# Side-chain changes in a nanobody against an SCP2 domain protein

## The starting design

The target is an SCP2 domain-containing protein from an unclassified Chloroflexota bacterium, and the binder is a nanobody. All structures and outcomes here come from computational prediction, and none has been tested experimentally.

Target sequence: MPYFRDTAHFYETVGALMDRAKNDPHVGPKIAKSGLIIQFQYHKPEAVTTINAKDKPSQPGTFLDIIHGPTALKPDIEMSMEADTANLFWNKKINLAAAIAKGQIKIKGSLPKVLALLPAIEPLYTQYRALLKEKGYEDLIVK

Starting nanobody: QVQLQESGGGLVQPGGSLRLSCAASGTGSLSSYVGWYRQAPGKERELVASIFSSGLTYYAESVEGRFTISRDNVKNTLYLQMNSLKPEDTAMYYCRDMFDFSWGQGTQVTVSS

Computed backbone of the complex, before any changes:
Amino acid sequence: MPYFRDTAHFYETVGALMDRAKNDPHVGPKIAKSGLIIQFQYHKPEAVTTINAKDKPSQPGTFLDIIHGPTALKPDIEMSMEADTANLFWNKKINLAAAIAKGQIKIKGSLPKVLALLPAIEPLYTQYRALLKEKGYEDLIVK
Amino acid sequence: QVQLQESGGGLVQPGGSLRLSCAASGTGSLSSYVGWYRQAPGKERELVASIFSSGLTYYAESVEGRFTISRDNVKNTLYLQMNSLKPEDTAMYYCRDMFDFSWGQGTQVTVSS
């Protein structure tokens, strides 16, 4: 059964986690250091989120930009997956390298650079669960 | 695997119009997220417009108001209506399936000045 009702529901959850990362003092600088534009393309439901860690952030006090929806930015790395796969990832139910090897997640660009970011995003797993509880979306928590 | 083939390019005067088509064939169909890119001489390929299967669209600022993207999910075809063409629109135009990263071969649009 799909986890997400629609694109808005996906942005309010997984998208909102990304929004928090842009000002997180432990995660933001480490992603910013990558210097990458990374675009995530989701389906079922459809959504697109882009991390811009290459250009100067557009808002004071942030380490990078997060853009939801289509954008003119040219990504260095593109990743595509079902929205449900993203929920499972943030619930720590999916190993990224294994998901790519199995075709659950498709990538265009440097896999080593993406894998190098995994330690940086570790604090977001706990933040995702907290965010889901705060917003009343406990049905997306996977034990 | 989807195979993409563009058509409808050509030579047109400034202010003119063209309609590009991209037919999807082979064993697949257009995915839920598809778009048009262009590459001008000496430039990198850039996103011009994109569309979700829901009908939600995006346009680059340089073409907004002049270009219209659409899709026909029954015919498995993506379209780009280009009006009020300018010399700076001269480029090779490509359709792309955003989900599996596949490209068409391209169709040339030339706007003479």

Residues are numbered sequentially along each chain, without an antibody numbering scheme. The binder's Tyr33 (CDR1) and Phe52 (CDR2) rest on target Val48 and Pro70. Also in CDR2, Ser53 and Ser54 hydrogen-bond to target Glu46, while Tyr58 lies along the target's Pro70–Ala72 loop. CDR3 meets the target's strands through Phe99, Phe101 and a salt bridge from Arg96 to Glu78. Framework Glu44 pairs with target Lys74.

Each candidate is made from, and compared with, the best design so far, called the parent.

## CDR2 and CDR3 on the loops and strands

The first candidate combines Tyr58Trp and Phe99Asp. Per the model, the pair probably boosts affinity greatly. Trp58 covers target Pro70, Thr71 and Ala72 as tyrosine did, without the hydrogen bond to the Ala72 backbone. Asp99 gives up phenylalanine's packing on target His43, Ser80, Met81 and Lys106 but keeps the backbone hydrogen bond to Ser80. The Glu44 salt bridge disappears. A broader ring may suit the loop, or a small polar residue the strands, but the effects cannot be separated. This candidate becomes the parent.

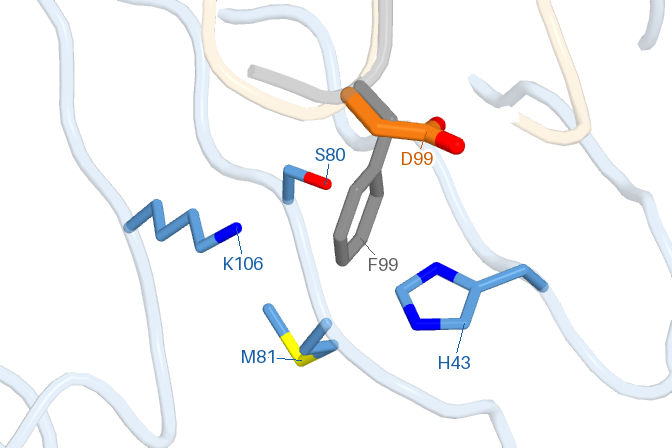
Phe99Asp beside target His43, Ser80, Met81 and Lys106, with the old side chain gray, the new one orange and target residues blue. These views use one predicted model apiece and draw its polar contacts as dashes; the discussion ignores those that don't recur across predictions.

With Asp99Gly installed, the nanobody is expected to prove a far inferior binder. The backbone hydrogen bond to target Ser80 survives, binder Tyr33 regains target Pro70, and the Glu44 salt bridge returns, so the contacts do not explain the drop. Glycine may leave CDR3 too flexible. The parent keeps Asp99.

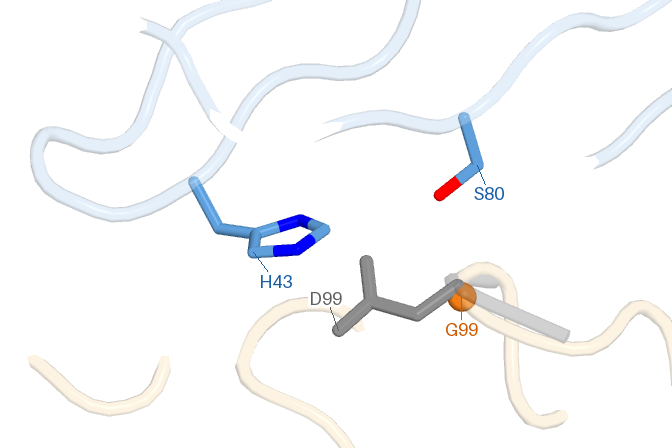
Asp99Gly near target His43 and Ser80.

Ser54Tyr, Trp58His and Phe101Tyr together are predicted to impair binding severely, and the model cannot place this candidate reliably. In the parent, Ser54 hydrogen-bonds to target Glu46, Trp58 covers the Pro70 loop, and Phe101 lies across Glu78–Ser80 and Lys106–Lys108. Added bulk, a smaller ring or an extra hydroxyl could each be responsible. None is kept.

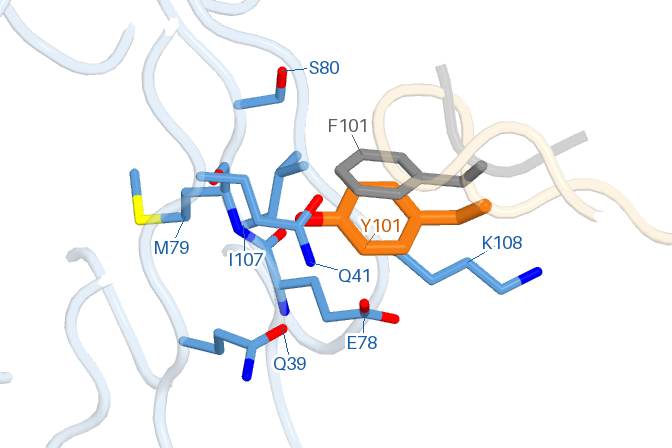
Phe101Tyr overlaid on the parent's pose, among target Glu78, Met79, Ser80, Ile107 and Lys108.

The Ser53Asn form is modelled to grip the target about as tightly as the parent. Serine hydrogen-bonds to target Glu46, whereas asparagine only grazes it. That bond appears dispensable, perhaps because the binder's Ser54 also engages the carboxylate. The parent is unchanged.

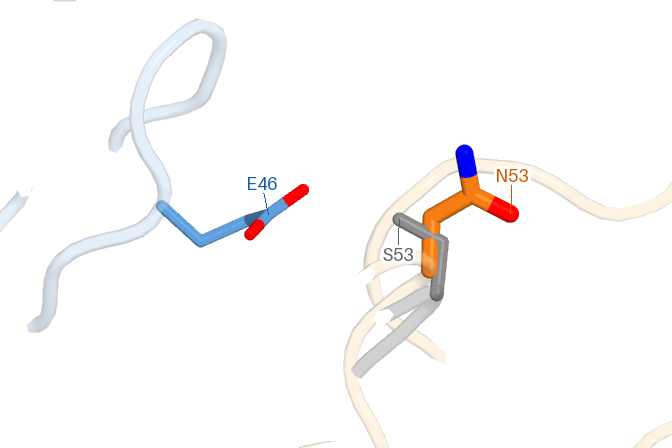
Ser53Asn next to target Glu46.

## CDR1 and the neighbouring binder loops

Per the model, Ser32Leu with Ser53Gly probably lowers affinity sharply. In CDR1, Ser32 only brushes target His43 and Glu46, and leucine settles against His43. Gly53 loses the hydrogen bond to Glu46, while the Glu44 salt bridge reappears. Since Asn53 shed the same bond harmlessly, a looser CDR2 or a poorly fitting leucine seems a likelier cause. Both changes are dropped.

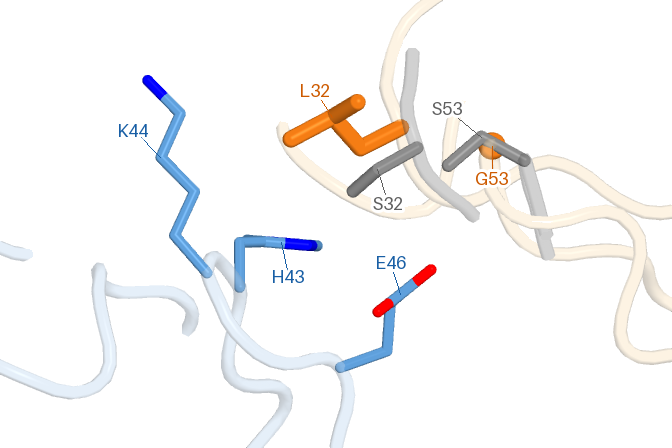
Ser32Leu and Ser53Gly beside target His43, Lys44 and Glu46.

With Tyr33Asp, Arg96Glu and Asp100Lys installed, the design is expected to be a much poorer binder, and no dependable pose emerges. The changes remove the ring on target Val48, turn the partner of target Glu78 negative, and place a positive charge where Asp100 skirted target Lys106. Like-charge repulsion and lost packing are both plausible, and the parent stands.

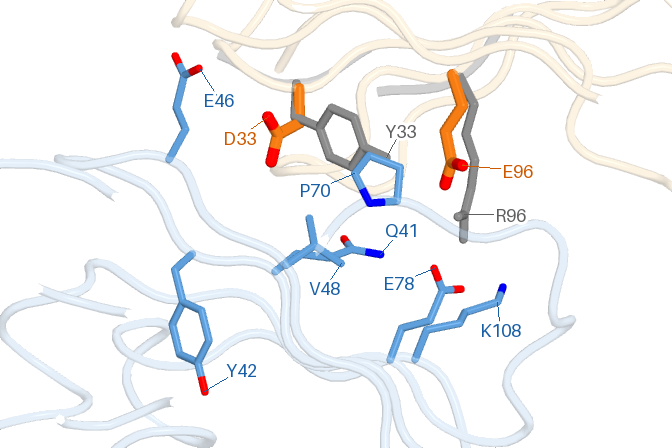
Tyr33Asp and Arg96Glu overlaid on the parent's pose, near target Val48, Pro70, Glu78 and Lys108.

Leu30Phe, Trp58Arg and Asp99Phe jointly are predicted to weaken binding greatly, leaving the pose uncertain. Leu30 in CDR1 has no stable target contact, and the starting design docked with Phe99. Suspicion therefore falls on exchanging the flat ring on the target's Pro70 loop for a flexible cation, though that change is not tested alone. All three are discarded.

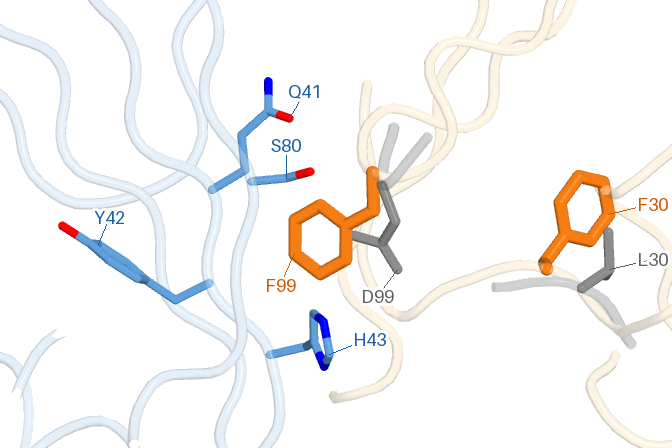
Asp99Phe and Leu30Phe with target Gln41, Tyr42, His43 and Ser80.

The form carrying Tyr33Phe and Phe52His is modelled to grip far less tightly, with no trustworthy placement. Both parent rings touch target Val48, and Phe52 also meets Glu46. Histidine may be too polar for this patch, or the tyrosine hydroxyl may matter in a way the contacts do not show. Neither change is retained.

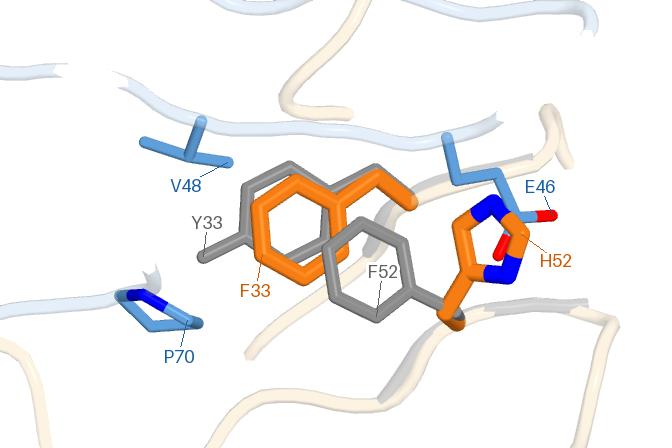
Phe52His and Tyr33Phe overlaid on the parent's pose, beside target Glu46, Val48 and Pro70.

Per the model, Ser32Phe probably raises affinity. Where serine made only glancing contact, phenylalanine lies along target Gln41, Tyr42 and His43. Its flat ring seems to cover a stretch of strand that leucine reached only at His43. Elsewhere, binder Ser54 adds a backbone hydrogen bond to target Glu46, Asp99 gains a hydrogen bond to Ser80, and the Glu44 salt bridge returns. This candidate is the new parent.

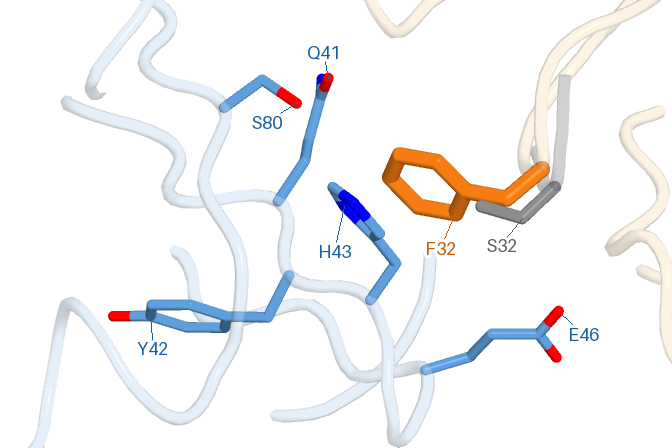
Ser32Phe with target Gln41, Tyr42, His43, Glu46 and Ser80.

## The Lys106 strand and the Glu46 loop

With Asp99Glu, Asp100Gln and Phe101Tyr installed, the nanobody is expected to prove far inferior, and its position is unresolved. In this parent, Asp99 hydrogen-bonds to target Ser80 and forms a salt bridge with Lys106, Asp100 has no lasting contact, and Phe101 sits on Glu78 and Lys106–Lys108. A longer acid or an added hydroxyl may disturb a close fit. The changes are not adopted.

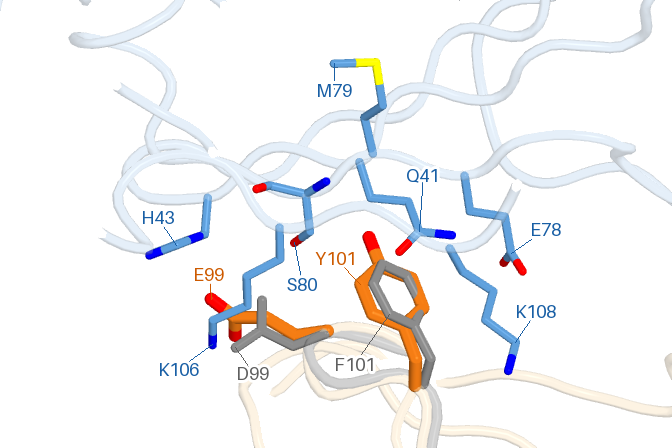
Phe101Tyr and Asp99Glu overlaid on the parent's pose, near target Glu78, Ser80, Lys106 and Lys108.

Phe32Leu, Ser54Arg and Asp99Ser together are predicted to impair binding heavily, again without a reliable pose. They remove the ring on target Gln41–His43, the serine that bonds to Glu46, and the acid paired with Lys106. Arginine could in principle pair with Glu46 but may be too long here. No single change can be blamed, and the parent remains.

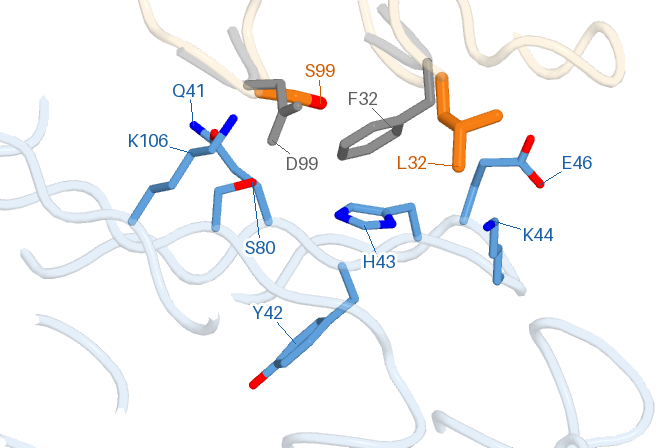
Asp99Ser and Phe32Leu with target Gln41, Tyr42, His43, Ser80 and Lys106.

The Ser53Arg and Met98Ile form is modelled to hold the target less tightly. Arg53 keeps the backbone hydrogen bond to target Glu46, but loses serine's additional bond and forms no salt bridge. In CDR3, Ile98 brushes target Gln41, as methionine did, and also Glu78. Binder Asp99 no longer rests against Lys106. Arginine appears to add bulk without finding a partner, and the candidate is set aside.

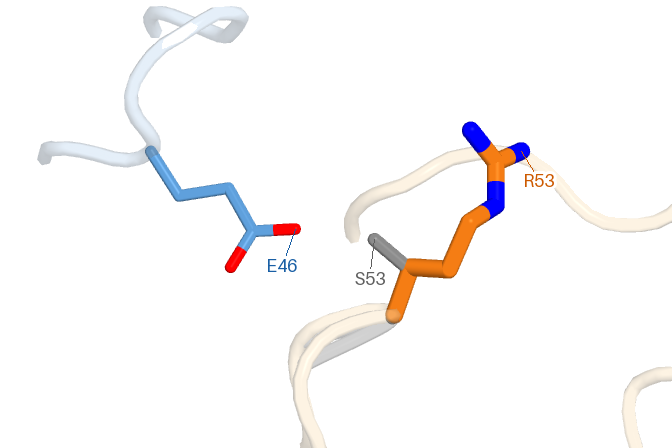
Ser53Arg beside target Glu46.

Per the model, Ser53Thr, Met98Ile and Asp99Ser together probably boost affinity. Thr53 holds target Glu46 through a backbone hydrogen bond alone, and Ile98 lightly touches Gln41 and Glu78. Ser99 trades aspartate's Ser80 bond and Lys106 salt bridge for a backbone hydrogen bond to Lys106. Binder Asp100 takes over that salt bridge, and Tyr33 gains contact with target Pro70. CDR3 thus seems able to satisfy the lysine from either position. No change earns sole credit, and all three enter the parent.

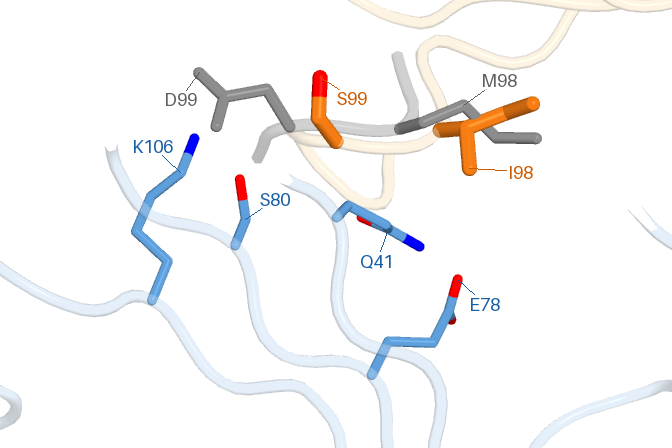
Asp99Ser and Met98Ile near target Gln41, Glu78, Ser80 and Lys106.

With Ser99His and Phe101Trp installed, the design is expected to be a much weaker binder, and the model finds no convincing placement. Both changes enlarge residues that meet the target's Lys106 strand, Ser99 by a backbone hydrogen bond and Phe101 by packing. Crowding is a possible cause. The parent keeps both residues.

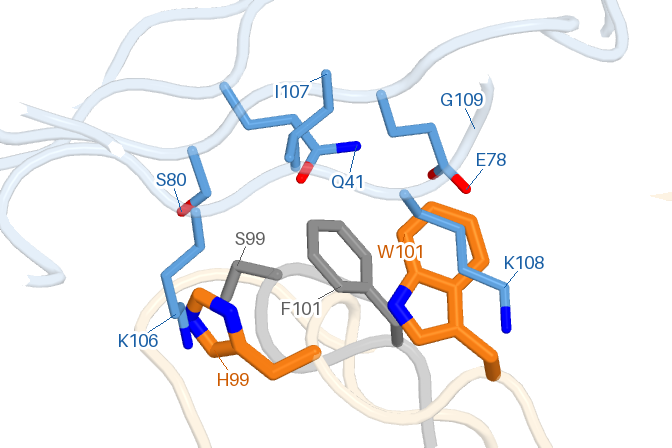
Phe101Trp and Ser99His overlaid on the parent's pose, with target Glu78, Ser80, Lys106, Ile107 and Lys108.

## The Gln41–His43 strand and its surroundings

Phe32Met with Phe101Leu is predicted to damage binding severely and yields no credible pose. The parent's rings lie on target Gln41–His43 and on Glu78 and Lys106–Lys108. Both replacements are hydrophobic, which suggests that at least one site also needs a ring's size or flatness. Neither is carried forward.

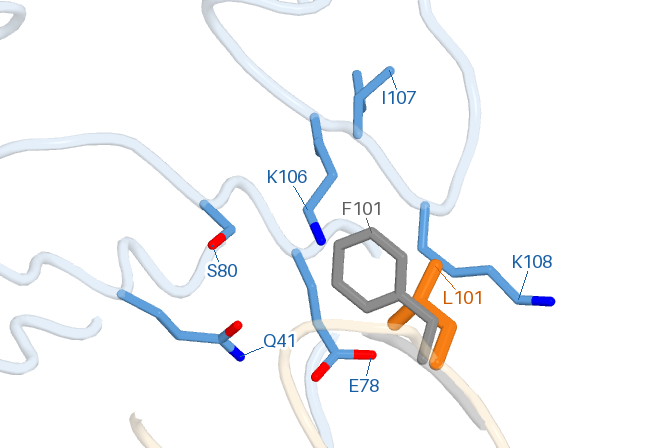
Phe101Leu overlaid on the parent's pose, among target Glu78, Lys106, Ile107 and Lys108.

The form with Phe32Ser, Trp58Phe and Ser99Phe is modelled to grip far less tightly. Ser32 only skims target His43 and Glu46. Phe58 still covers Pro70–Ala72 but lacks the hydrogen bond that Trp58 makes to the Pro70 backbone in this parent. Phe99 lies on Gln41, His43, Ser80 and Met81, and its backbone bond shifts from Lys106 to Ser80. Packing at position 99 apparently does not offset the losses, and the parent is retained.

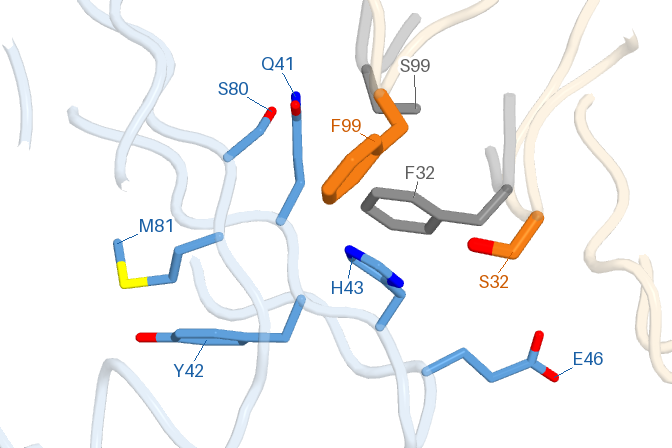
Ser99Phe and Phe32Ser with target Gln41, Tyr42, His43, Ser80 and Met81.

Per the model, Phe32His with Ser99Thr probably lowers affinity. His32 keeps target His43 but not Gln41 or Tyr42, and Thr99 bonds through the backbone to Ser80 instead of Lys106. Binder Tyr33, Phe52 and Thr53 also lose contacts with target Gln41, Pro70 and Glu46, respectively, suggesting a small shift of the whole interface. The changes are not kept.

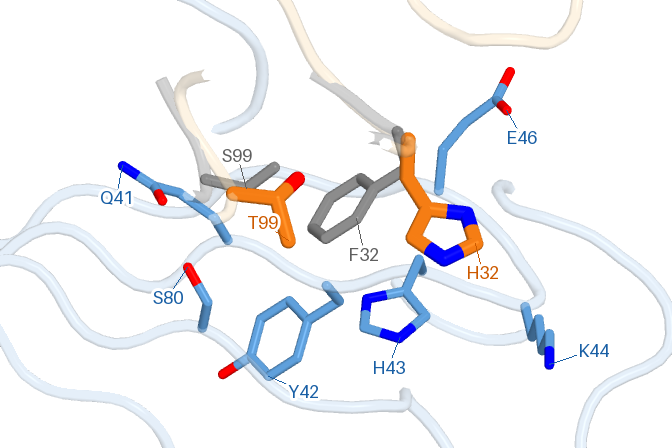
Phe32His and Ser99Thr beside target Gln41, Tyr42, His43 and Ser80.

With Phe32Ser and Tyr33Asn installed, the nanobody is expected to prove a far poorer binder. Ser32 touches target Glu46 instead of Gln41–His43, and Asn33 replaces packing on Gln41, Val48 and Pro70 with a hydrogen bond to Gln41. Binder Ser54 loses its backbone bond to Glu46, while Phe101 picks up target Met79. Small polar residues seem unable to stand in for the two rings, and the parent stays.

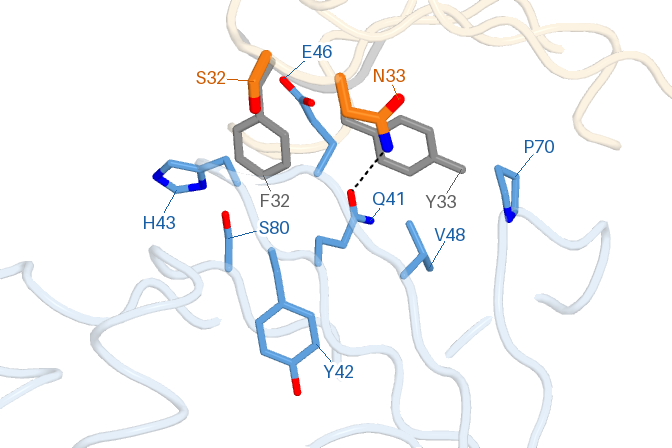
Phe32Ser and Tyr33Asn with target Gln41, His43, Glu46, Val48 and Pro70.

## The complete interface

The best design carries Ser32Phe, Ser53Thr, Tyr58Trp, Met98Ile and Phe99Ser. It is predicted to bind far better than the starting nanobody, and its interface is modelled with confidence.

Final nanobody: QVQLQESGGGLVQPGGSLRLSCAASGTGSLSFYVGWYRQAPGKERELVASIFTSGLTWYAESVEGRFTISRDNVKNTLYLQMNSLKPEDTAMYYCRDISDFSWGQGTQVTVSS

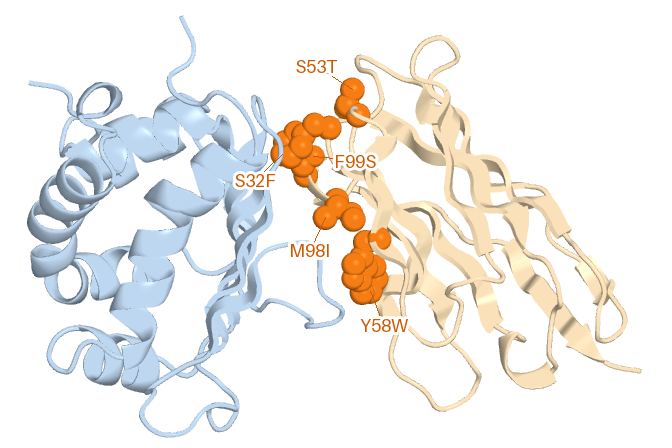
The whole final complex, with the target pale blue, the binder pale orange and side chains that differ from the start shown as orange spheres.

The predictions favor aromatic side chains across this target's strands and loops. Binder Phe32 covers Gln41–His43 and is the only improvement isolated by a single change. Tyr33 and Phe52 share Val48 and Pro70, Trp58 lies along Pro70–Ala72, and Phe101 spans Glu78 and Lys106–Lys108.

Around these rings, the predictions favor compact polar residues at binder positions 53 and 54 for target Glu46, and serine or aspartate at 99. They also favor opposite charges on the strands, with binder Arg96 facing Glu78 and an aspartate at 99 or 100 facing Lys106. The framework salt bridge to target Lys74 does not track the outcomes.

The predictions argue against glycine at 99, small or aliphatic replacements for Phe32, substitutions of Phe101, arginine in CDR2 and charge reversals in CDR3. Apart from glycine at 99, these warnings rest largely on combined changes and are less certain for any one position.